# Designing a nanobody against GrdX

This site on the bacterial protein GrdX mixes hydrophobic side chains, exposed backbone and charges of both signs. A binder has to cover the greasy parts while making up for the water it strips from the polar ones. All structures here were computed, and every change in binding is a prediction rather than a measurement.

Target sequence: MEFTIVTNNSEVSKKYGDTYNVHYEQCSYEGILTVARDYVHKGYGLLTHPLSGSVKPNETPFKTIIVVKNNVDHSMDSLKIIESSIETASKFKYSKKTTDEEILDDFRCIDLSLVENVINRLA

Starting nanobody: QVQLQESGGGLVQAGGSLKLSCTASGLTRSLLTMGWFRQIARKKREFVASIFVLEGRTNYLDSVKGRFIISRDDAKNTLYLQMNSLKPEDTAVYYCAAVSYLTDSVDESRFDYWGQGTQVTVSS

Structure prediction before any mutation:
Amino acid sequence: MEFTIVTNNSEVSKKYGDTYNVHYEQCSYEGILTVARDYVHKGYGLLTHPLSGSVKPNETPFKTIIVVKNNVDHSMDSLKIIESSIETASKFKYSKKTTDEEILDDFRCIDLSLVENVINRLA
Amino acid sequence: QVQLQESGGGLVQAGGSLKLSCTASGLTRSLLTMGWFRQIARKKREFVASIFVLEGRTNYLDSVKGRFIISRDDAKNTLYLQMNSLKPEDTAVYYCAAVSYLTDSVDESRFDYWGQGTQVTVSS
């Protein structure tokens, strides 16, 4: 299965950029959701739910979403999921977000750990 | 061809528990969403629960939330439904279902692969 890792987390790009297709963008949580939506509009399917791995999805600034090319049969389902996810995230966009670098590093590590678990199941 | 086989159904008293299993075999493609549906008499199959295979995210019918737990063992390609605090209205034939894409739909039409079903009967 050939997949693309869509992420705003530099630690994910660092770990997987030499092994897998990684689309890294330095952007907000909401920003990376719109990047994933662009993939879905091009006919990619979601392999992971955009809001998975967070109890409160707008507390973390980091998100990684995995997509797969050329699966026409699930483009409508992926579109519904990504649009619903963007709508949900927009309800929390005014939530206070940390600038503490140690807490940001913790969020980067949590996001990376979730990606590692998914990648291990794909391999 | 992908084949799903349920087991673990039976007769249980109200308030009791059962654990259903569904083993997947003949995997010619990756299954990404798996779930449980149930059918009472000749009605349409009603969504019960689903799980995203890769990340473990779950979805439940409201009336079973807190009582039923869907889970999966990756090594065994086996899906489970732990059913607790069973009620007579949970009496149904339970079907394992799967599909090769991610979906949060509760519509049976979005699931491509089906087991034969296992009867669960909850006596009052």

Residues are numbered sequentially along each chain, not by an antibody scheme. All mutations were in the nanobody, and each candidate was made from, and compared with, the best design so far.

## The target's His49 loop and Asp77

The first candidate put methionine in place of Glu55 in CDR2 and arginine in place of Leu102 in CDR3. Predicted affinity fell sharply. Glu55 had hydrogen-bonded to the target's Ser52 and His49 backbone, while Leu102 had rested on target Leu46, Leu47 and Thr48. No reliable pose emerged, so lost hydrogen bonds and a charge on a greasy patch were only possible causes.

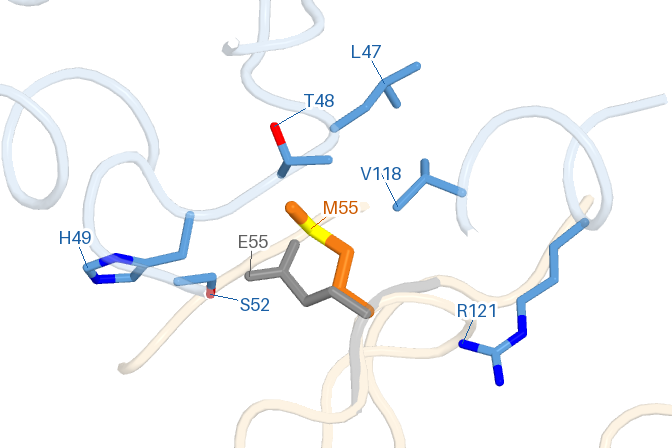
Methionine (orange) in place of Glu55 (gray), overlaid on the earlier pose, with target residues including His49 and Ser52 in blue. Here and below, any dashes link polar atoms that lie close in one sampled model; the text counts only contacts that most of the models share.

With proline in place of Arg57 in CDR2 and asparagine in place of Thr103 in CDR3, the nanobody was far less likely to bind, by the model. Proline still met target His49, but Asn103 lacked threonine's hydrogen bond to target Asp77. The binder's Glu55 also lost its bond to target Ser52, so both loops may have suffered.

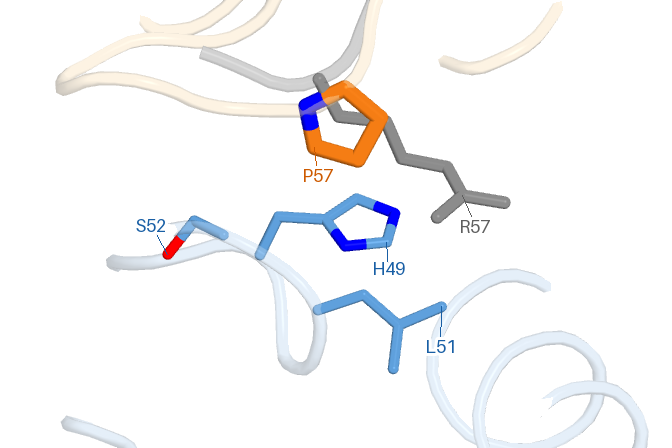
Proline in place of Arg57 near target His49, Leu51 and Ser52, with the old binder overlaid on the new pose.

Phenylalanine in place of Leu102, leucine in place of Asp104 and serine in place of Arg110, all in CDR3, were predicted to impair binding severely. Serine could not reproduce arginine's salt bridge to target Asp77, but the complex was too uncertain to show which mutation mattered.

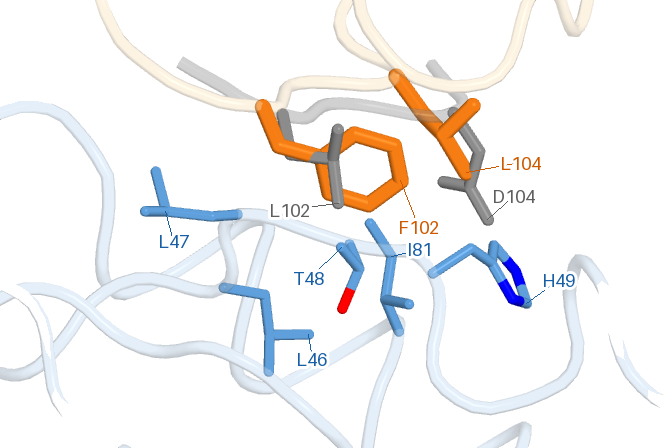
Phenylalanine in place of Leu102 and leucine in place of Asp104, with target Leu46 to His49 and Ile81.

Next came glycine in place of Asp104 and asparagine in place of Arg110, and predicted affinity decreased greatly. Position 104 only grazed target Ile81 before and after. The salt bridge to target Asp77 became a hydrogen bond from a neutral amide, probably a poor substitute for an opposite charge.

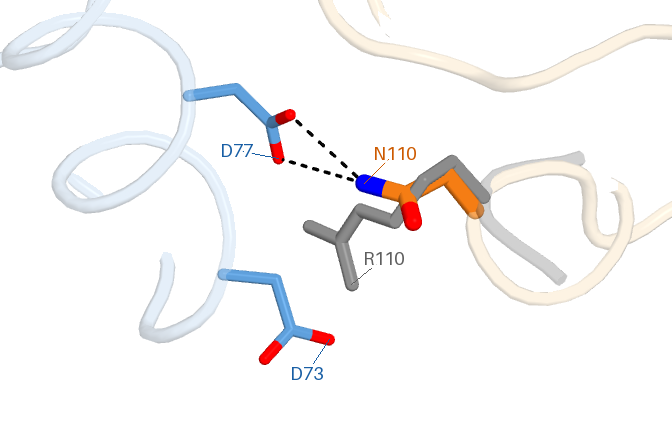
Asparagine in place of Arg110, with target Asp73 and Asp77.

Asparagine in place of both Asp104 and Arg110 sent predicted affinity steeply down. Asn104 merely brushed target His49 and Ile81, and Asn110 hardly reached target Asp77. The missing salt bridge was again a suspect, although Asp104 had changed alongside Arg110 each time.

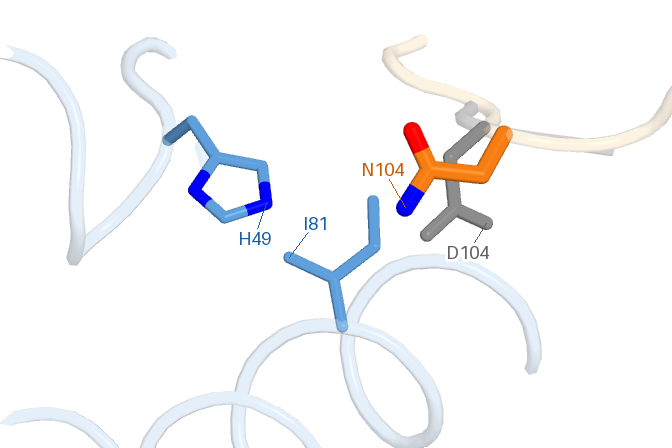
Asparagine in place of Asp104, with target His49 and Ile81.

## CDR2 and the neighbouring loops

Aspartate in place of Glu55, with glutamate in place of Val106 in CDR3, was predicted to improve binding. The shorter acid gave up packing against target His49 but kept the hydrogen bonds to its backbone and to target Ser52, while the binder's Leu102 gained contact with that histidine. Position 106 had no lasting target contact in either form. A less flexible side chain at 55 may have made the same bonds at lower cost. Both mutations were carried forward.

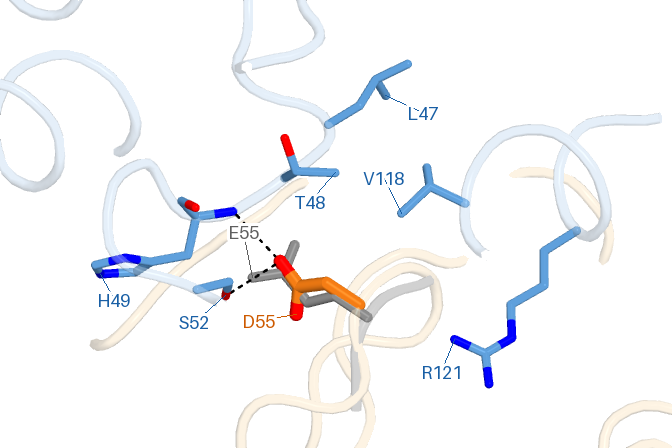
Aspartate in place of Glu55, with target residues including Thr48, His49 and Ser52.

With arginine in place of Ser30 in CDR1 and phenylalanine in place of Arg57, predicted affinity rose. Serine had made no steady contact, whereas Arg30 hydrogen-bonded to the backbone of target Arg121. Position 57 traded a bond to the target's Leu51 backbone for packing that covered target Ser52 as well as His49. Either change could have helped, and both were kept.

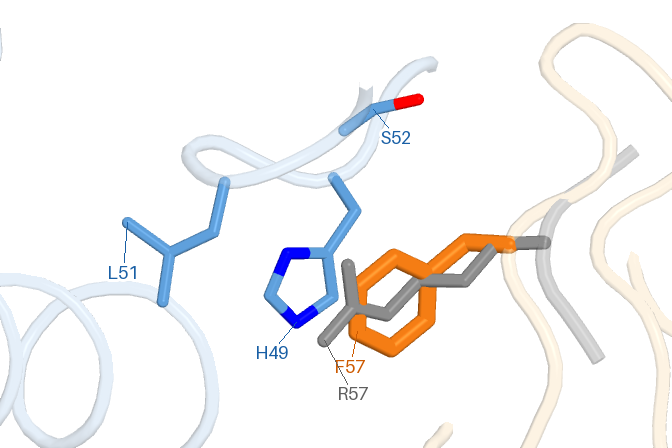
Phenylalanine in place of Arg57, with target His49, Leu51 and Ser52.

## CDR3 and the surface from Leu46 to Ile81 of the target

A candidate with threonine in place of Val99 in CDR3 and phenylalanine in place of Leu102 was much less likely to bind, by the model. Position 99 made no steady target contact, and the ring met the same target residues as leucine. The binder's Leu32 lost contact with target Leu47, while its Val53 gained a backbone hydrogen bond to target Arg121. These small shifts did not explain so large a drop.

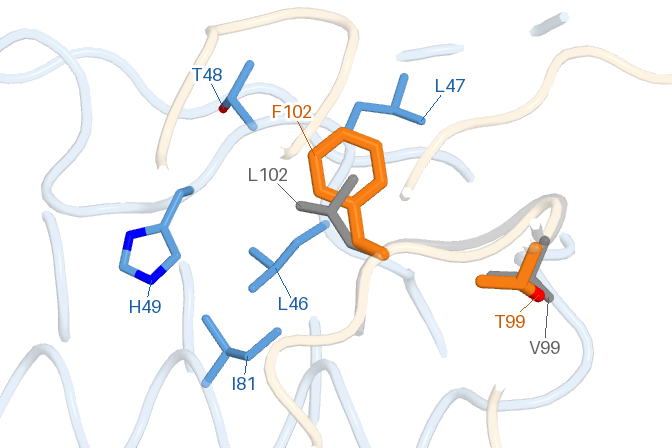
Phenylalanine in place of Leu102 and threonine in place of Val99, with target Leu46 to His49 and Ile81.

Leucine in place of Phe57 and glutamate in place of Ser105 brought a large decrease in predicted affinity. Leucine touched target His49 but not Ser52, and position 105 lost its faint contact with target Lys80. The pose shifted, and CDR3 lost packing against target Asp77 and Ile81, suggesting a disturbance well beyond the mutated residues.

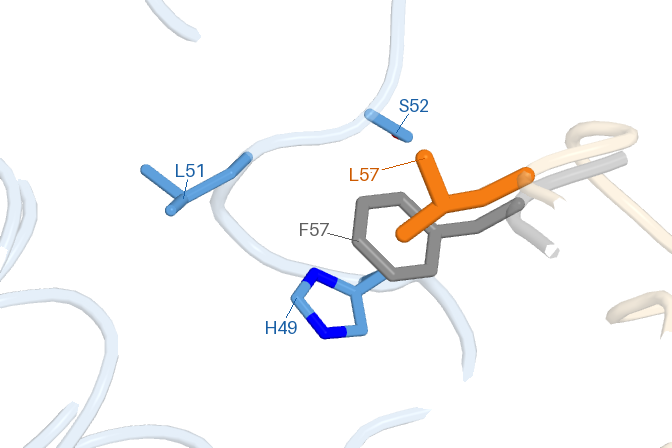
Leucine in place of Phe57, with target His49, Leu51 and Ser52.

When arginine stood in place of Tyr101 and glutamate in place of Thr103, predicted affinity fell. Arg101 kept tyrosine's contact with target His74 and formed a salt bridge to target Asp77. Glu103, however, set a negative charge beside that same aspartate, where threonine had offered a hydrogen bond. The repulsion plausibly outweighed the new bridge.

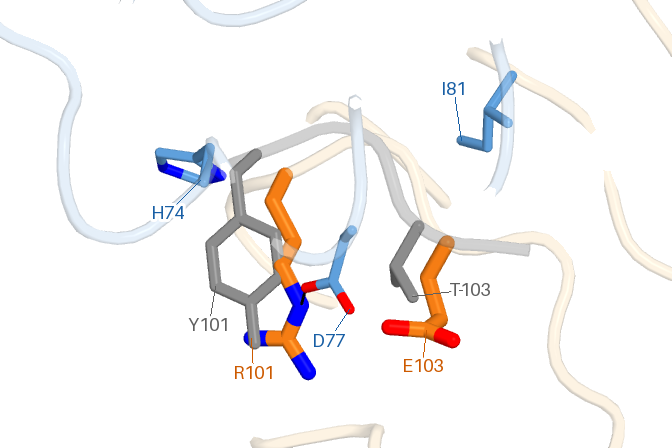
Arginine in place of Tyr101 and glutamate in place of Thr103, with target His74, Asp77 and Ile81.

Asparagine in place of Phe52 in CDR2, threonine in place of Val99 and leucine in place of Asp104 left predicted affinity essentially unchanged. Position 52 exchanged packing on target His49 for a hydrogen bond to the target's Leu47 backbone. Position 104 gave up a salt bridge that had by then formed with target Lys80, and lay against target His49 and Ile81. Gains and losses may have cancelled, and the candidate was not kept.

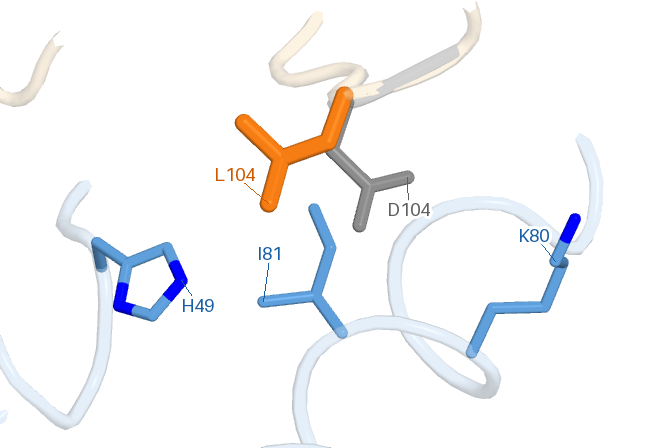
Leucine in place of Asp104, with target His49, Lys80 and Ile81.

## The target's central loop and flanking helices

Lysine in place of Arg30 and tyrosine in place of Asp55 made binding far less likely, by the model. The old residues had hydrogen-bonded to the target at Arg121 and at His49 and Ser52, respectively. A bulky ring may not have fitted the small acid's polar niche, but there was no dependable pose to confirm this.

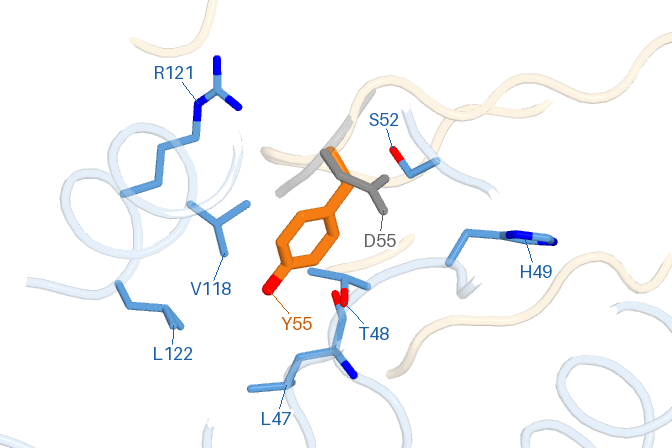
Tyrosine in place of Asp55, overlaid on the earlier pose, with target residues including Thr48, His49 and Ser52.

Asparagine in place of Thr103, paired with tryptophan in place of Asp104, was predicted to impair binding greatly. Tryptophan lay against target His49 and Ile81 but forfeited the salt bridge to target Lys80. Asn103 once more scarcely met target Asp77, which suggested that threonine's hydrogen bond and close fit were hard to replace.

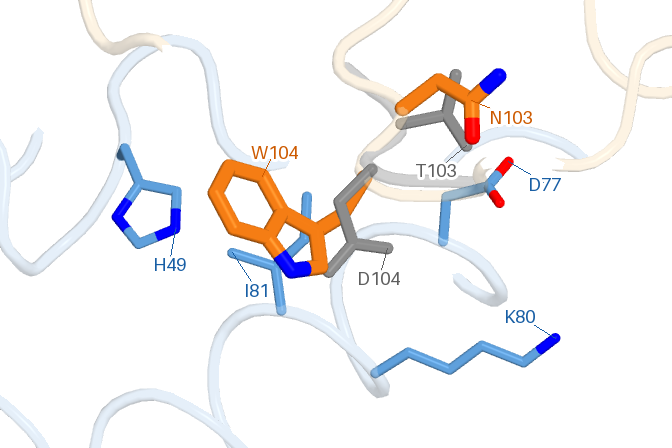
Tryptophan in place of Asp104 and asparagine in place of Thr103, with target His49, Asp77, Lys80 and Ile81.

Another candidate combined asparagine in place of Phe52, tyrosine in place of Leu102 and leucine in place of Asp104. Predicted affinity increased, and all three were kept. Asn52 bonded to the target's Leu47 backbone, and Leu104 rested on target Ile81. Tyr102 left target Leu47 but spanned target Leu46, Thr48, His49 and Ile81. The other two mutations had made no net difference alongside Thr99, which hinted at a role for tyrosine without isolating it. Phenylalanine at 102 had fared badly in other combinations, so the hydroxyl or the changed neighbours may have mattered.

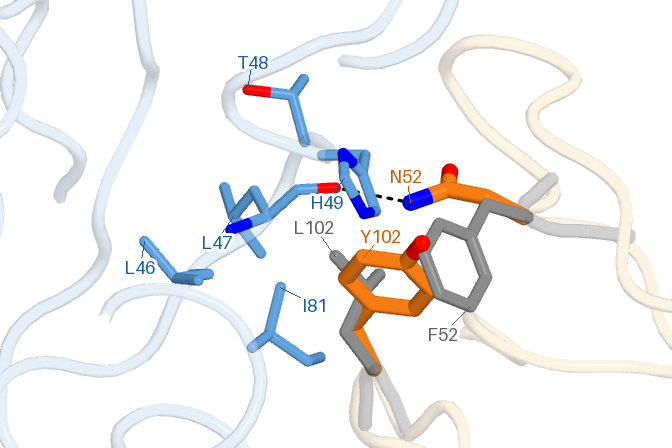
Tyrosine in place of Leu102 and asparagine in place of Phe52, with target Leu46 to His49 and Ile81.

With tyrosine in place of Leu54 and isoleucine in place of Asp55, both in CDR2, predicted affinity fell a long way. Leu54 had nestled against target Leu47, Val118 and Leu122, with a backbone hydrogen bond to target Arg121. Tyrosine may have crowded that patch, and isoleucine's side chain could not replace aspartate's hydrogen bonds, but the nanobody could not be placed with confidence.

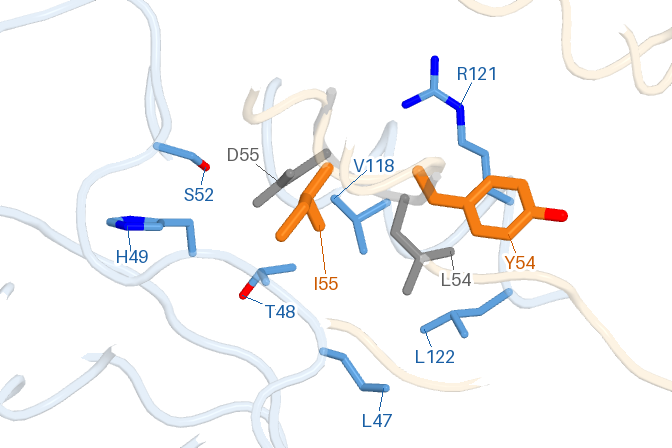
Isoleucine in place of Asp55 and tyrosine in place of Leu54, overlaid on the earlier pose, with target residues including His49, Ser52, Val118 and Leu122.

## The whole interface

The best design overall carried Arg30, Asn52, Asp55, Phe57, Tyr102, Leu104 and Glu106. It was far more likely to bind than the start, by the model, and its interface was predicted with confidence.

Final sequence: QVQLQESGGGLVQAGGSLKLSCTASGLTRRLLTMGWFRQIARKKREFVASINVLDGFTNYLDSVKGRFIISRDDAKNTLYLQMNSLKPEDTAVYYCAAVSYYTLSEDESRFDYWGQGTQVTVSS

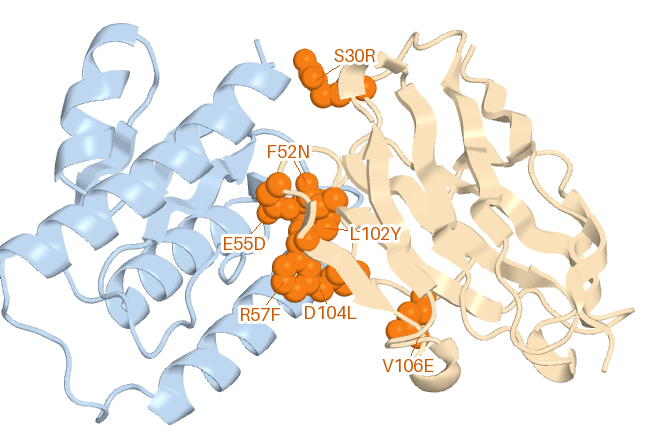
The final complex, with the target pale blue, the binder pale orange and side chains that differ from the start as orange spheres.

Because mutations came in groups, the preferences at single positions are inferences. Along the target's His49 loop, the predictions favored a short acid at binder position 55, a hydrogen-bonding amide at 52 and an aromatic ring at 57. Around target Arg121, they favored leucine at 54 and an arginine at 30 that reached the backbone, with the binder's framework Asp74 supplying a salt bridge. In CDR3, the favored arrangement covered target Ile81 with tyrosine at 102 and leucine at 104, and surrounded target Asp77 with the binder's Tyr101 ring, Thr103 hydroxyl and Arg110 charge.

The predictions disfavored candidates with a hydrophobic or bulky residue at 55, proline or leucine at 57, arginine or phenylalanine at 102, an amide or acid at 103, or no positive charge at 110.